# Nanobody variants against a DUF86 domain-containing protein

The target was a DUF86 domain-containing protein from Cyanophyceae.

Target sequence: MSLNRDYASVLDIDKAISHIIEYVEGYDRASFFQDSKTQSAVIYQIAIIGEATKRLSQEYRTKYPEIAWSLMAGMRDKLVHDYDNLDLERIWMTVSQAIPDLSNKLKPLLDEINQSWYIPE

Starting nanobody, numbered sequentially along the chain: QWQLVESGGGLVQAGGSLRLSCTASGFTKRIIGMGWYRQTAGNEREWVALINGALETQYADSVKGRFTISRDNAKNTVYLQMNSLKPEDTAVYYCTALTLTREGELIRYWGQGTPVTVSS

Here is the predicted structure of the unmutated complex.
Amino acid sequence: MSLNRDYASVLDIDKAISHIIEYVEGYDRASFFQDSKTQSAVIYQIAIIGEATKRLSQEYRTKYPEIAWSLMAGMRDKLVHDYDNLDLERIWMTVSQAIPDLSNKLKPLLDEINQSWYIPE
Amino acid sequence: QWQLVESGGGLVQAGGSLRLSCTASGFTKRIIGMGWYRQTAGNEREWVALINGALETQYADSVKGRFTISRDNAKNTVYLQMNSLKPEDTAVYYCTALTLTREGELIRYWGQGTPVTVSS
């Protein structure tokens, strides 16, 4: 798989993270639990993170071993139980803690992408 | 629907200055690079200035020291400040933006172009 494909996947992950952070801005646990529309929007973005993570090459994942790639790939499945039953407590912990932590861990990857030159002569 | 909207072109005397701007909107993928190309009649487009995601810049030798590319952090807007203009800078100036497909292919987008004429 090309390095550009891995970069595209990282950019998709970062975009989904940014959406989640925006969607829950100003929320606390109680307000989040009462907002089923925001819950659904967050779950969709978490699914995007999982799918984009699955597209990453093993070579690229090995370059950044501090990131829990396998957990990211399965993230949605741990939050949607059985026939679309939502684990709201786990979803809230994910968006309030795990997602900001992942955002910080992605910064070196984004720096690598941002310093690249894509426009040929 | 994506757009690249250029402005700032026109007629100017040699030694003068112009500032071009280009605003990108409607893109679903992150723009990973922006820049300016120019085209004179009968020739291929040539690059003028490039800016990457880290705001690092590159310039064609013919414009180094006279042209400055910059980006507005609040918007997807790129600028080209053109100083000490020469008649050979006369061209149609095109804004360009790059994205990556999910498969890692580069997709280059072009504005409609803004004409610049430098008279002696």
């Amino acid at each position: 798989m090309s390095l550009n494909r891995d970069y595209a996947s990282v950019l998709d992950i970062d975009k989904a993270i940014s959406h989640i952070i925006e969607y829950v801005e100003g929320y606390d646990r109680a307000s989040f639990f009462q907002d089923s529309k925001t819950q659904s929007a967050v779950i969709y973005q978490i699914a995007i993170i999982g799918e984009a993570t699955k597209r990453l090459s093993q070579e690229y994942r090995t370059k950044y071993p501090e990131i829990a790639w396998s957990l990211m790939a399965g993230m949605r499945d741990k939050l949607v139980h059985d026939y679309d039953n939502l684990d709201l407590e786990r979803i809230w912990m994910t968006v309030s803690q795990a997602i900001p932590d992942l955002s910080n861990k992605l910064k070196p990857l984004l720096d690598e992408i941002n310093q690249s030159w894509y426009i040929p002569e | 629907q994506w757009q690249l909207v250029e402005s700032g072109g026109g007629l100017v005397q040699a030694g003068g200055s112009l500032r071009l701007s280009c605003t990108a909107s409607g893109f679903t993928k992150r723009i990973i690079g922006m820049g300016w190309y120019r085209q004179t009649a009968g020739n291929e487009r040539e690059w003028v200035a490039l800016i990457n995601g880290a705001l690092e810049t590159q310039y064609a030798d013919s414009v180094k020291g006279r042209f400055t590319i910059s980006r507005d952090n609040a918007k997807n807007t790129v600028y080209l400040q053109m100083n000490s203009l020469k008649p050979e800078d006369t061209a149609v100036y095109y804004c360009t933006a790059l994205t990556l497909t999910r498969e890692g292919e580069l997709i280059r987008y072009w504005g409609q172009g803004t004409p610049v004429t430098v008279s002696s």

All structures and binding effects described here were computed, not measured.

## Round 1: G53E and R102Y

When G53E and R102Y were modeled, the complex was greatly destabilized relative to the starting design, the first incumbent. Binder Gly53 had grazed target Asn114, while binder Arg102 had rested against target Arg55 and formed a backbone hydrogen bond, despite their like charges. The variant could not be placed reliably, leaving the cause open.

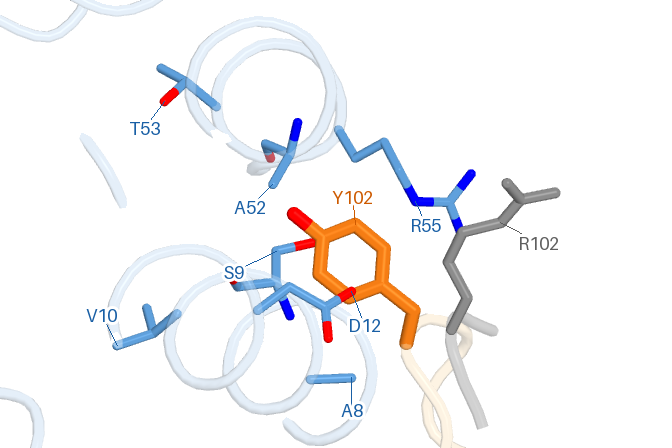
R102Y overlaid on the earlier pose near target Asp12 and Arg55, with the old side chain gray, the new one orange and target residues blue. Each close-up shows one of several predicted models, with close polar atoms joined by dashes; the description keeps to bonds found in a majority of the models.

## Round 2: K29N and R108L

The complex bearing K29N and R108L was predicted to be looser than the incumbent's. Neutral Asn29 lost the binder's salt bridge to target Asp12. Binder Arg108 had skimmed target Ile119, whereas Leu108 met target Tyr44 and Ile48 in a different pose. That hydrophobic contact apparently did not compensate.

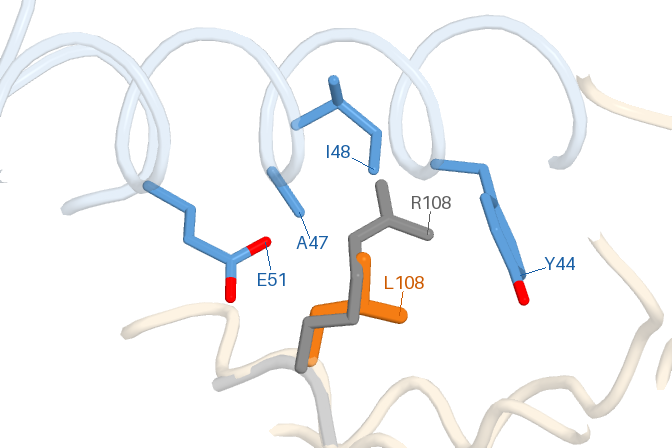
R108L near target Tyr44 and Ile48, with the old binder overlaid on the new pose.

## Round 3: R102Q and G104M

In the R102Q and G104M variant, the computed interaction was severely weakened, and the pose was uncertain. Glutamine shortened the binder side chain facing target Arg55, while methionine added bulk near target Asn4 and Arg5. Either could have unsettled the binder's CDR3 loop.

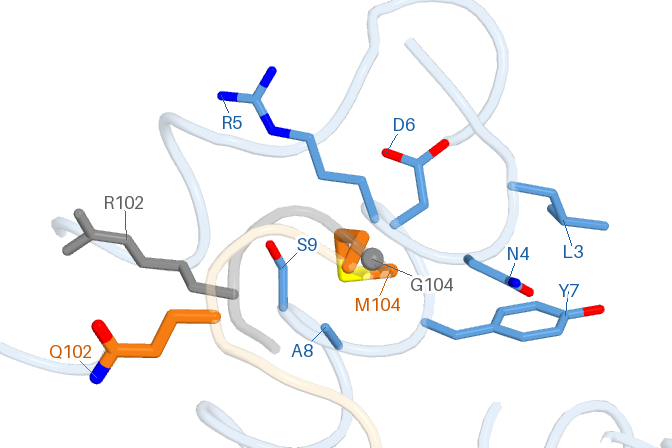
R102Q and G104M on the earlier pose, near target Asn4 and Arg5.

## Round 4: Q58L and R102E

Q58L and R102E made the binder stick far less tightly in the prediction, with no dependable pose. Binder Gln58 had lacked a steady partner. Glutamate at binder position 102 might have seemed a natural match for target Arg55, but arginine's packing perhaps mattered more than its charge.

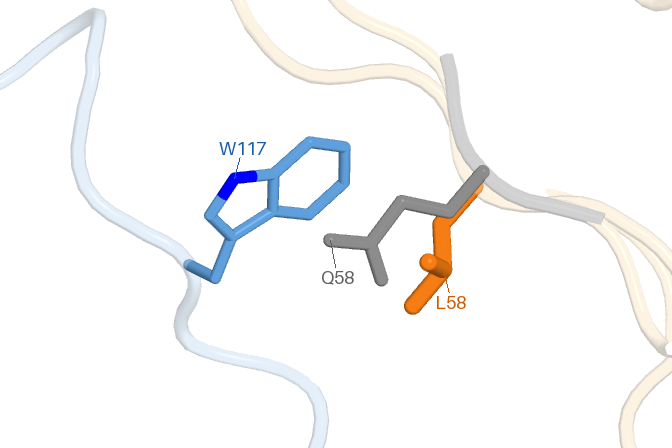
Q58L on the earlier pose, near target Trp117.

## Round 5: I51W and E103Y

Modeling I51W and E103Y strongly destabilized the complex and left its geometry unresolved. Tyrosine could not reproduce the salt bridge from binder Glu103 to target Arg55. Binder Ile51 had only brushed target Trp117, and a bulky replacement may have disturbed the nanobody's own packing.

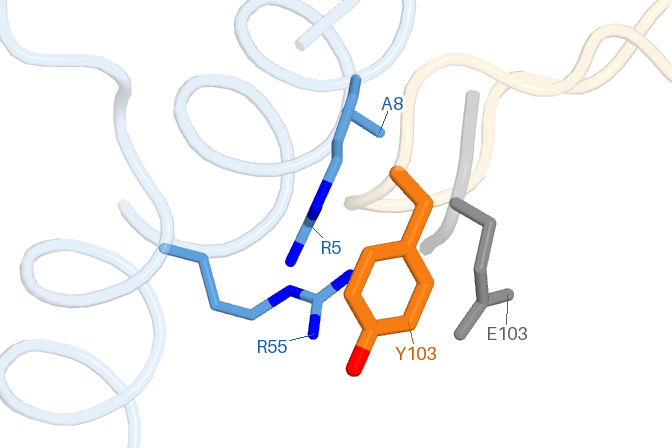
E103Y on the earlier pose, near target Arg5, Ala8 and Arg55.

## Round 6: T28I and L50I

With T28I and L50I, the complex was predicted to be tighter, and this variant became the incumbent. Binder Leu50 had scarcely reached target Ile119, but Ile50 lay against target Trp117, whose aromatic ring suits a hydrophobic partner.

Binder Ile28 lost the backbone hydrogen bond to target Lys15. Binder Arg30 shifted its salt bridge from target Asp14 to Asp12, which binder Lys29 released. The new packing may have outweighed these losses, although neither mutation was tested alone.

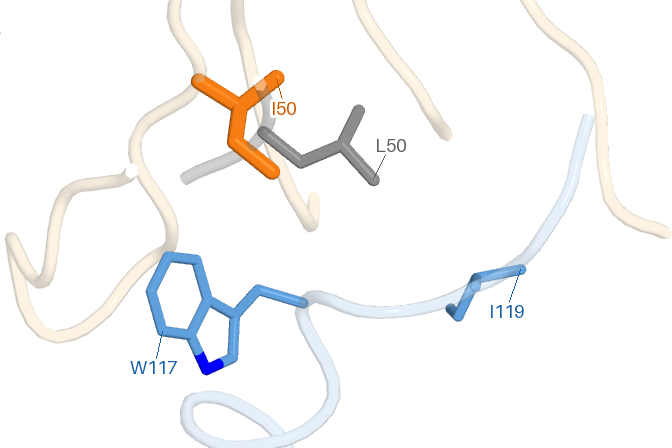
L50I beside target Trp117 and Ile119.

## Round 7: R30G and L98I

In the R30G and L98I variant, the predicted interaction was weakened. Glycine removed binder Arg30's packing along target Ala8, Leu11 and Asp12, together with its salt bridge. Binder Ile98 kept target Ile119 and added Tyr118, but this and other new contacts seemingly could not replace the arginine.

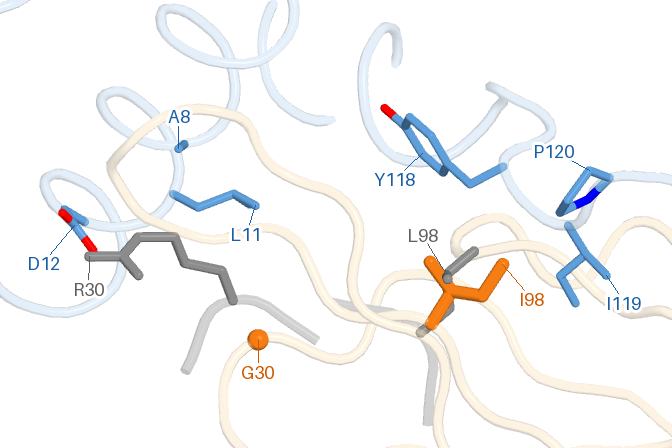
R30G and L98I with target Ala8, Leu11, Asp12, Tyr118 and Ile119.

## Round 8: E56Y and Q58V

Put simply, E56Y and Q58V made the modeled binder hold much less tightly. Binder Glu56 and Gln58 had both leaned on target Trp117, with Gln58 also reaching target Tyr118. Valine may have been too short or tyrosine too bulky, but no trustworthy pose emerged to distinguish these possibilities.

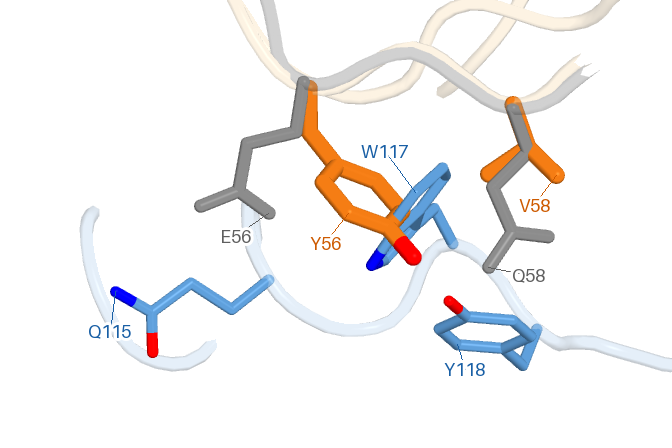
E56Y and Q58V on the earlier pose, near target Trp117 and Tyr118.

## Round 9: Q58V and G104T

When Q58V and G104T were modeled, the complex was sharply destabilized and the binder's placement became doubtful. Val58 was shared with the previous round, which cast suspicion on it. However, binder Gly104, near target Asn4 and Arg5, may have needed backbone angles that threonine adopts poorly.

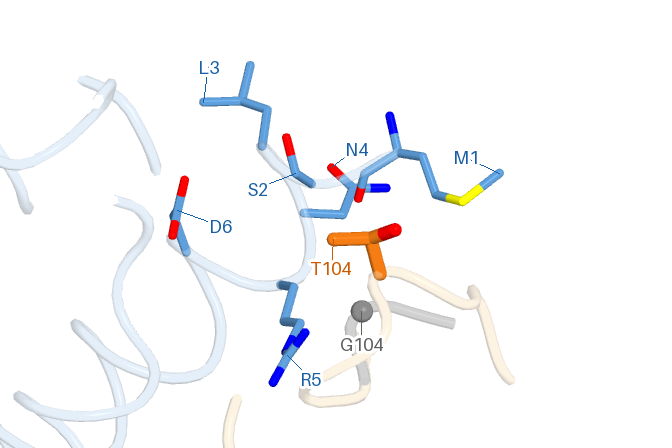
G104T on the earlier pose, near target Asn4 and Arg5.

## Round 10: R30W and L100M

The complex carrying R30W and L100M was predicted to be far looser, with no settled arrangement. Tryptophan removed the binder charge paired with target Asp12. Binder Leu100 had fitted against target Asn4, Tyr7 and Ala8, a helical surface that flexible methionine might fill less well.

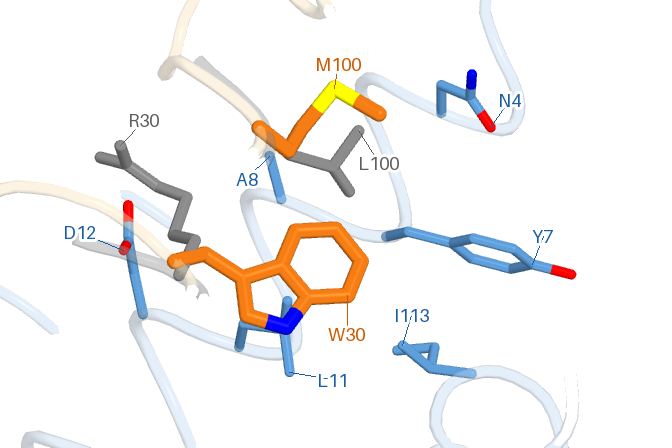
R30W and L100M on the earlier pose, near target Tyr7, Ala8 and Asp12.

## Round 11: G53A and L106I

With G53A and L106I, the computed interaction was greatly weakened, and no reliable pose resulted. Binder Leu106 had made no lasting contact and Gly53 had only grazed target Asn114, so contacts explained little. Even a methyl group may have strained the binder's CDR2 loop.

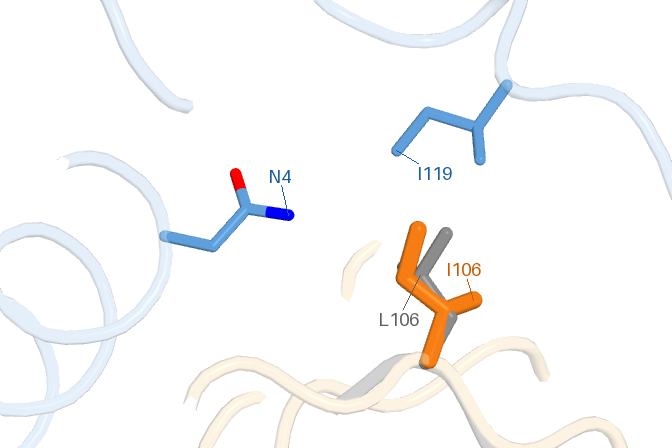
L106I on the earlier pose, near target Asn4 and Ile119.

## Round 12: L106V and R108E

L106V and R108E were predicted to make the binder stick far more tightly, and both joined the incumbent. Unlike leucine, binder Val106 nestled against target Tyr118, Ile119 and Pro120. Binder Glu108 met target Pro120, where arginine had merely skimmed its neighbors, and binder Leu98 reached that proline too. The smaller side chains plausibly let the target's largely hydrophobic tail settle against CDR3.

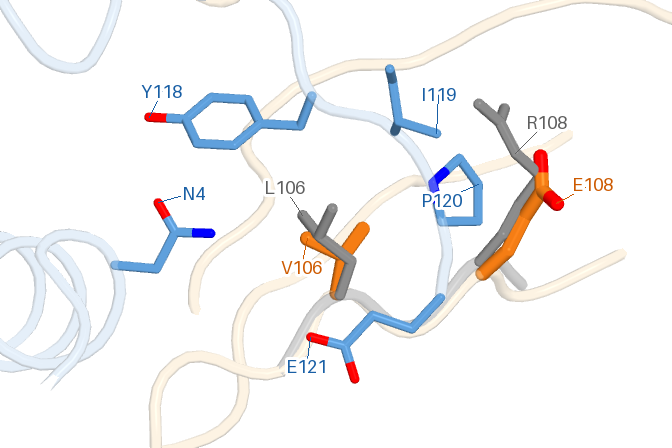
L106V and R108E beside target Tyr118, Ile119 and Pro120.

## Round 13: V106L and I107V

When V106L and I107V were modeled, the complex was destabilized. Restoring binder Leu106 erased that position's contacts with target Tyr118, Ile119 and Pro120, while binder position 107 had no steady partner either way. Since binder Glu108 remained, this supported a role for Val106 without fully isolating it.

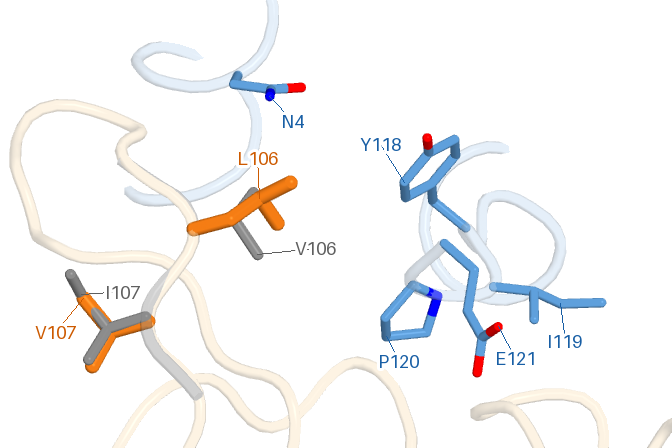
V106L and I107V with target Tyr118, Ile119 and Pro120.

## Round 14: I32A and N52Y

The complex bearing I32A and N52Y was expected to be much looser than the incumbent's, and its structure was uncertain. Binder Ile32 had touched target Tyr118, and binder Asn52 had hydrogen-bonded to the backbone of target Gln115 while resting on Trp117. Alanine probably offered too little surface, and tyrosine was unlikely to preserve asparagine's short polar link.

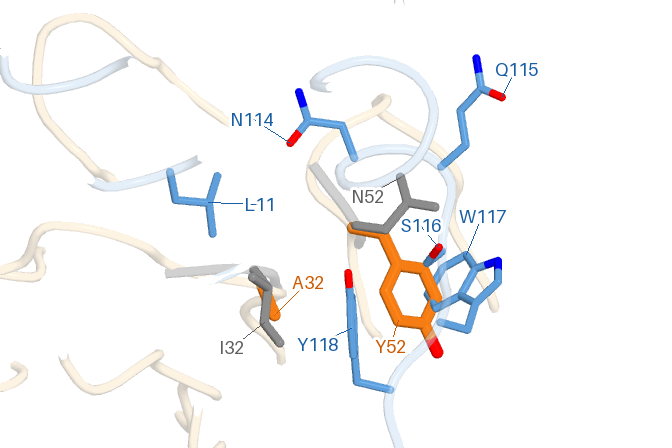
I32A and N52Y on the earlier pose, near target Gln115, Trp117 and Tyr118.

## Round 15: Q58L and E103F

In the Q58L and E103F variant, the modeled interaction was weakened. Binder Leu58 retained contact with target Trp117. Binder Phe103, however, hardly met target Arg5 and Arg55, which had both formed salt bridges with the glutamate, making lost charge pairing the likelier cause.

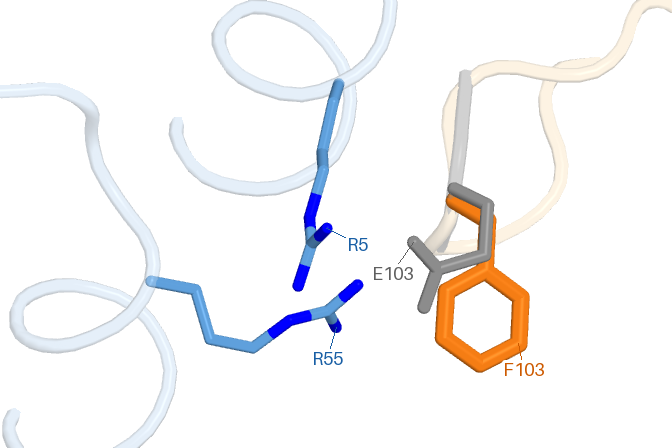
E103F beside target Arg5 and Arg55.

## Round 16: I28T and E105R

I28T and E105R made the binder stick more tightly in the prediction, and both were carried forward. Binder Glu105 had lacked a steady partner, whereas positively charged Arg105 formed a salt bridge with target Glu121.

Restored binder Thr28 regained its backbone hydrogen bond to target Lys15, and binder Lys29 and Arg30 again paired with target Asp12 and Asp14, respectively. This mirrored round 6, suggesting that position 28 shaped CDR1, though either mutation could have supplied the gain.

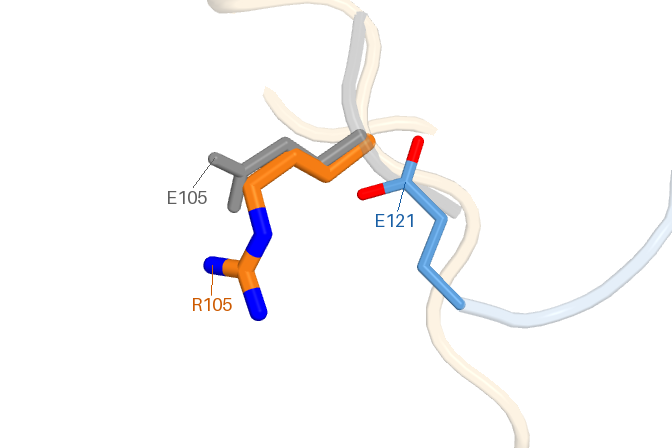
E105R beside target Glu121.

## Round 17: I32W and E56Y

When I32W and E56Y were modeled, the complex was heavily destabilized. Binder Trp32 kept target Tyr118, added Trp117 and hydrogen-bonded to Ser116, while binder Tyr56 stayed against target Trp117. Yet binder Leu100 lost target Tyr118, and binder Arg105 lost target Glu121. The larger rings may have displaced the tail, gaining local contacts at a greater cost elsewhere.

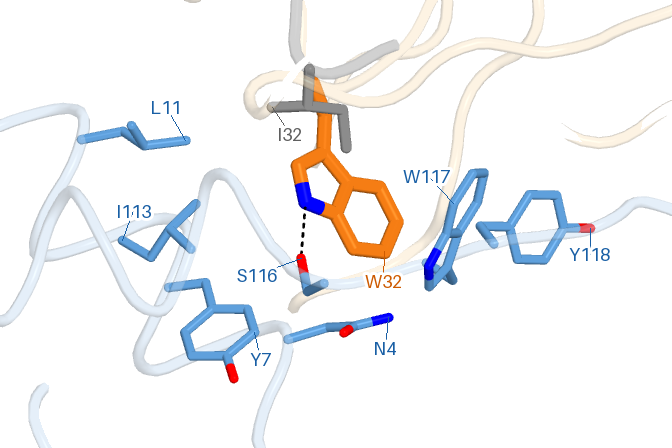
I32W beside target Ser116, Trp117 and Tyr118.

## Round 18: G53P and L100F

With G53P and L100F, the complex was predicted to be far looser, and no credible pose emerged. Binder Gly53 had shared a backbone hydrogen bond with target Asn114, which rigid proline could disrupt. Phenylalanine may also have crowded binder Leu100's site among target Asn4, Tyr7, Ala8 and Tyr118.

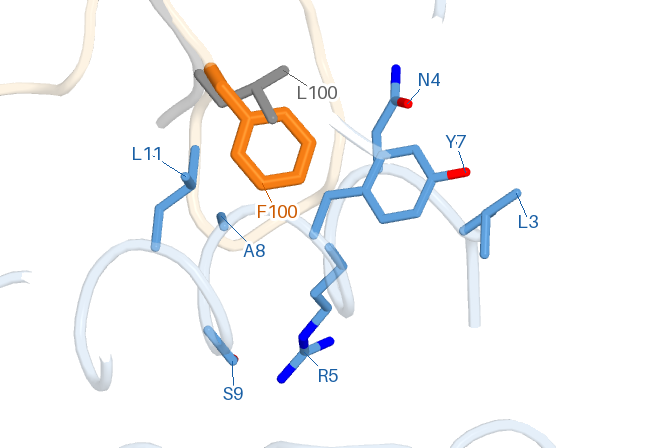
L100F on the earlier pose, near target Asn4, Tyr7 and Ala8.

## What the predictions favored

The round 16 variant ranked highest, with a confidently modeled interface and far better predicted binding than the start. It differed by L50I, E105R, L106V and R108E.

Final sequence: QWQLVESGGGLVQAGGSLRLSCTASGFTKRIIGMGWYRQTAGNEREWVAIINGALETQYADSVKGRFTISRDNAKNTVYLQMNSLKPEDTAVYYCTALTLTREGRVIEYWGQGTPVTVSS

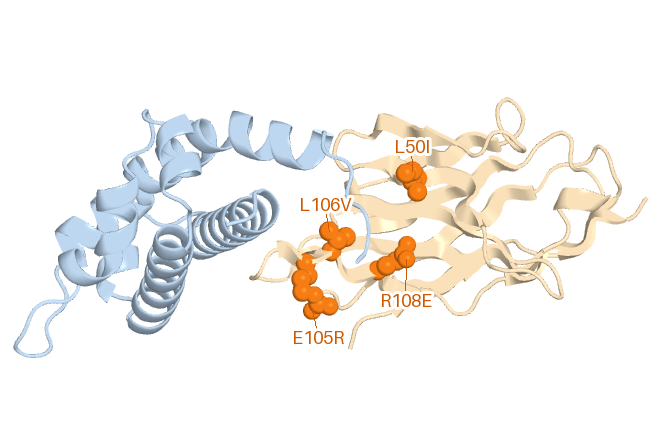
The final complex, with the target pale blue, the binder pale orange and side chains differing from the start as orange spheres.

Along the target's first helix, the predictions favored binder Thr28 by Lys15, positive side chains at binder positions 29 and 30 facing Asp12 and Asp14, and binder Leu100 against Tyr7 and Ala8. Near target Asn114 and Gln115, they favored small binder residues suited to backbone hydrogen bonding: Asn52, Gly53 and Ala54.

Against the target's tail, from Trp117 to Pro120, the preferred binder offered modest aliphatic side chains (Ile32, Ile50, Leu98 and Val106), flanked by Glu56, Gln58 and Glu108, with Arg105 pairing with target Glu121. Binder Arg102 and Glu103 also seemed worth keeping near target Arg55, although the glutamate's salt bridges were not among the final contacts.

Variants ranked lower when they replaced binder Gly53 or Gly104, removed salt-bridging charges without compensation, or introduced aromatic bulk. Because mutations always came in pairs, each of these preferences remained an inference.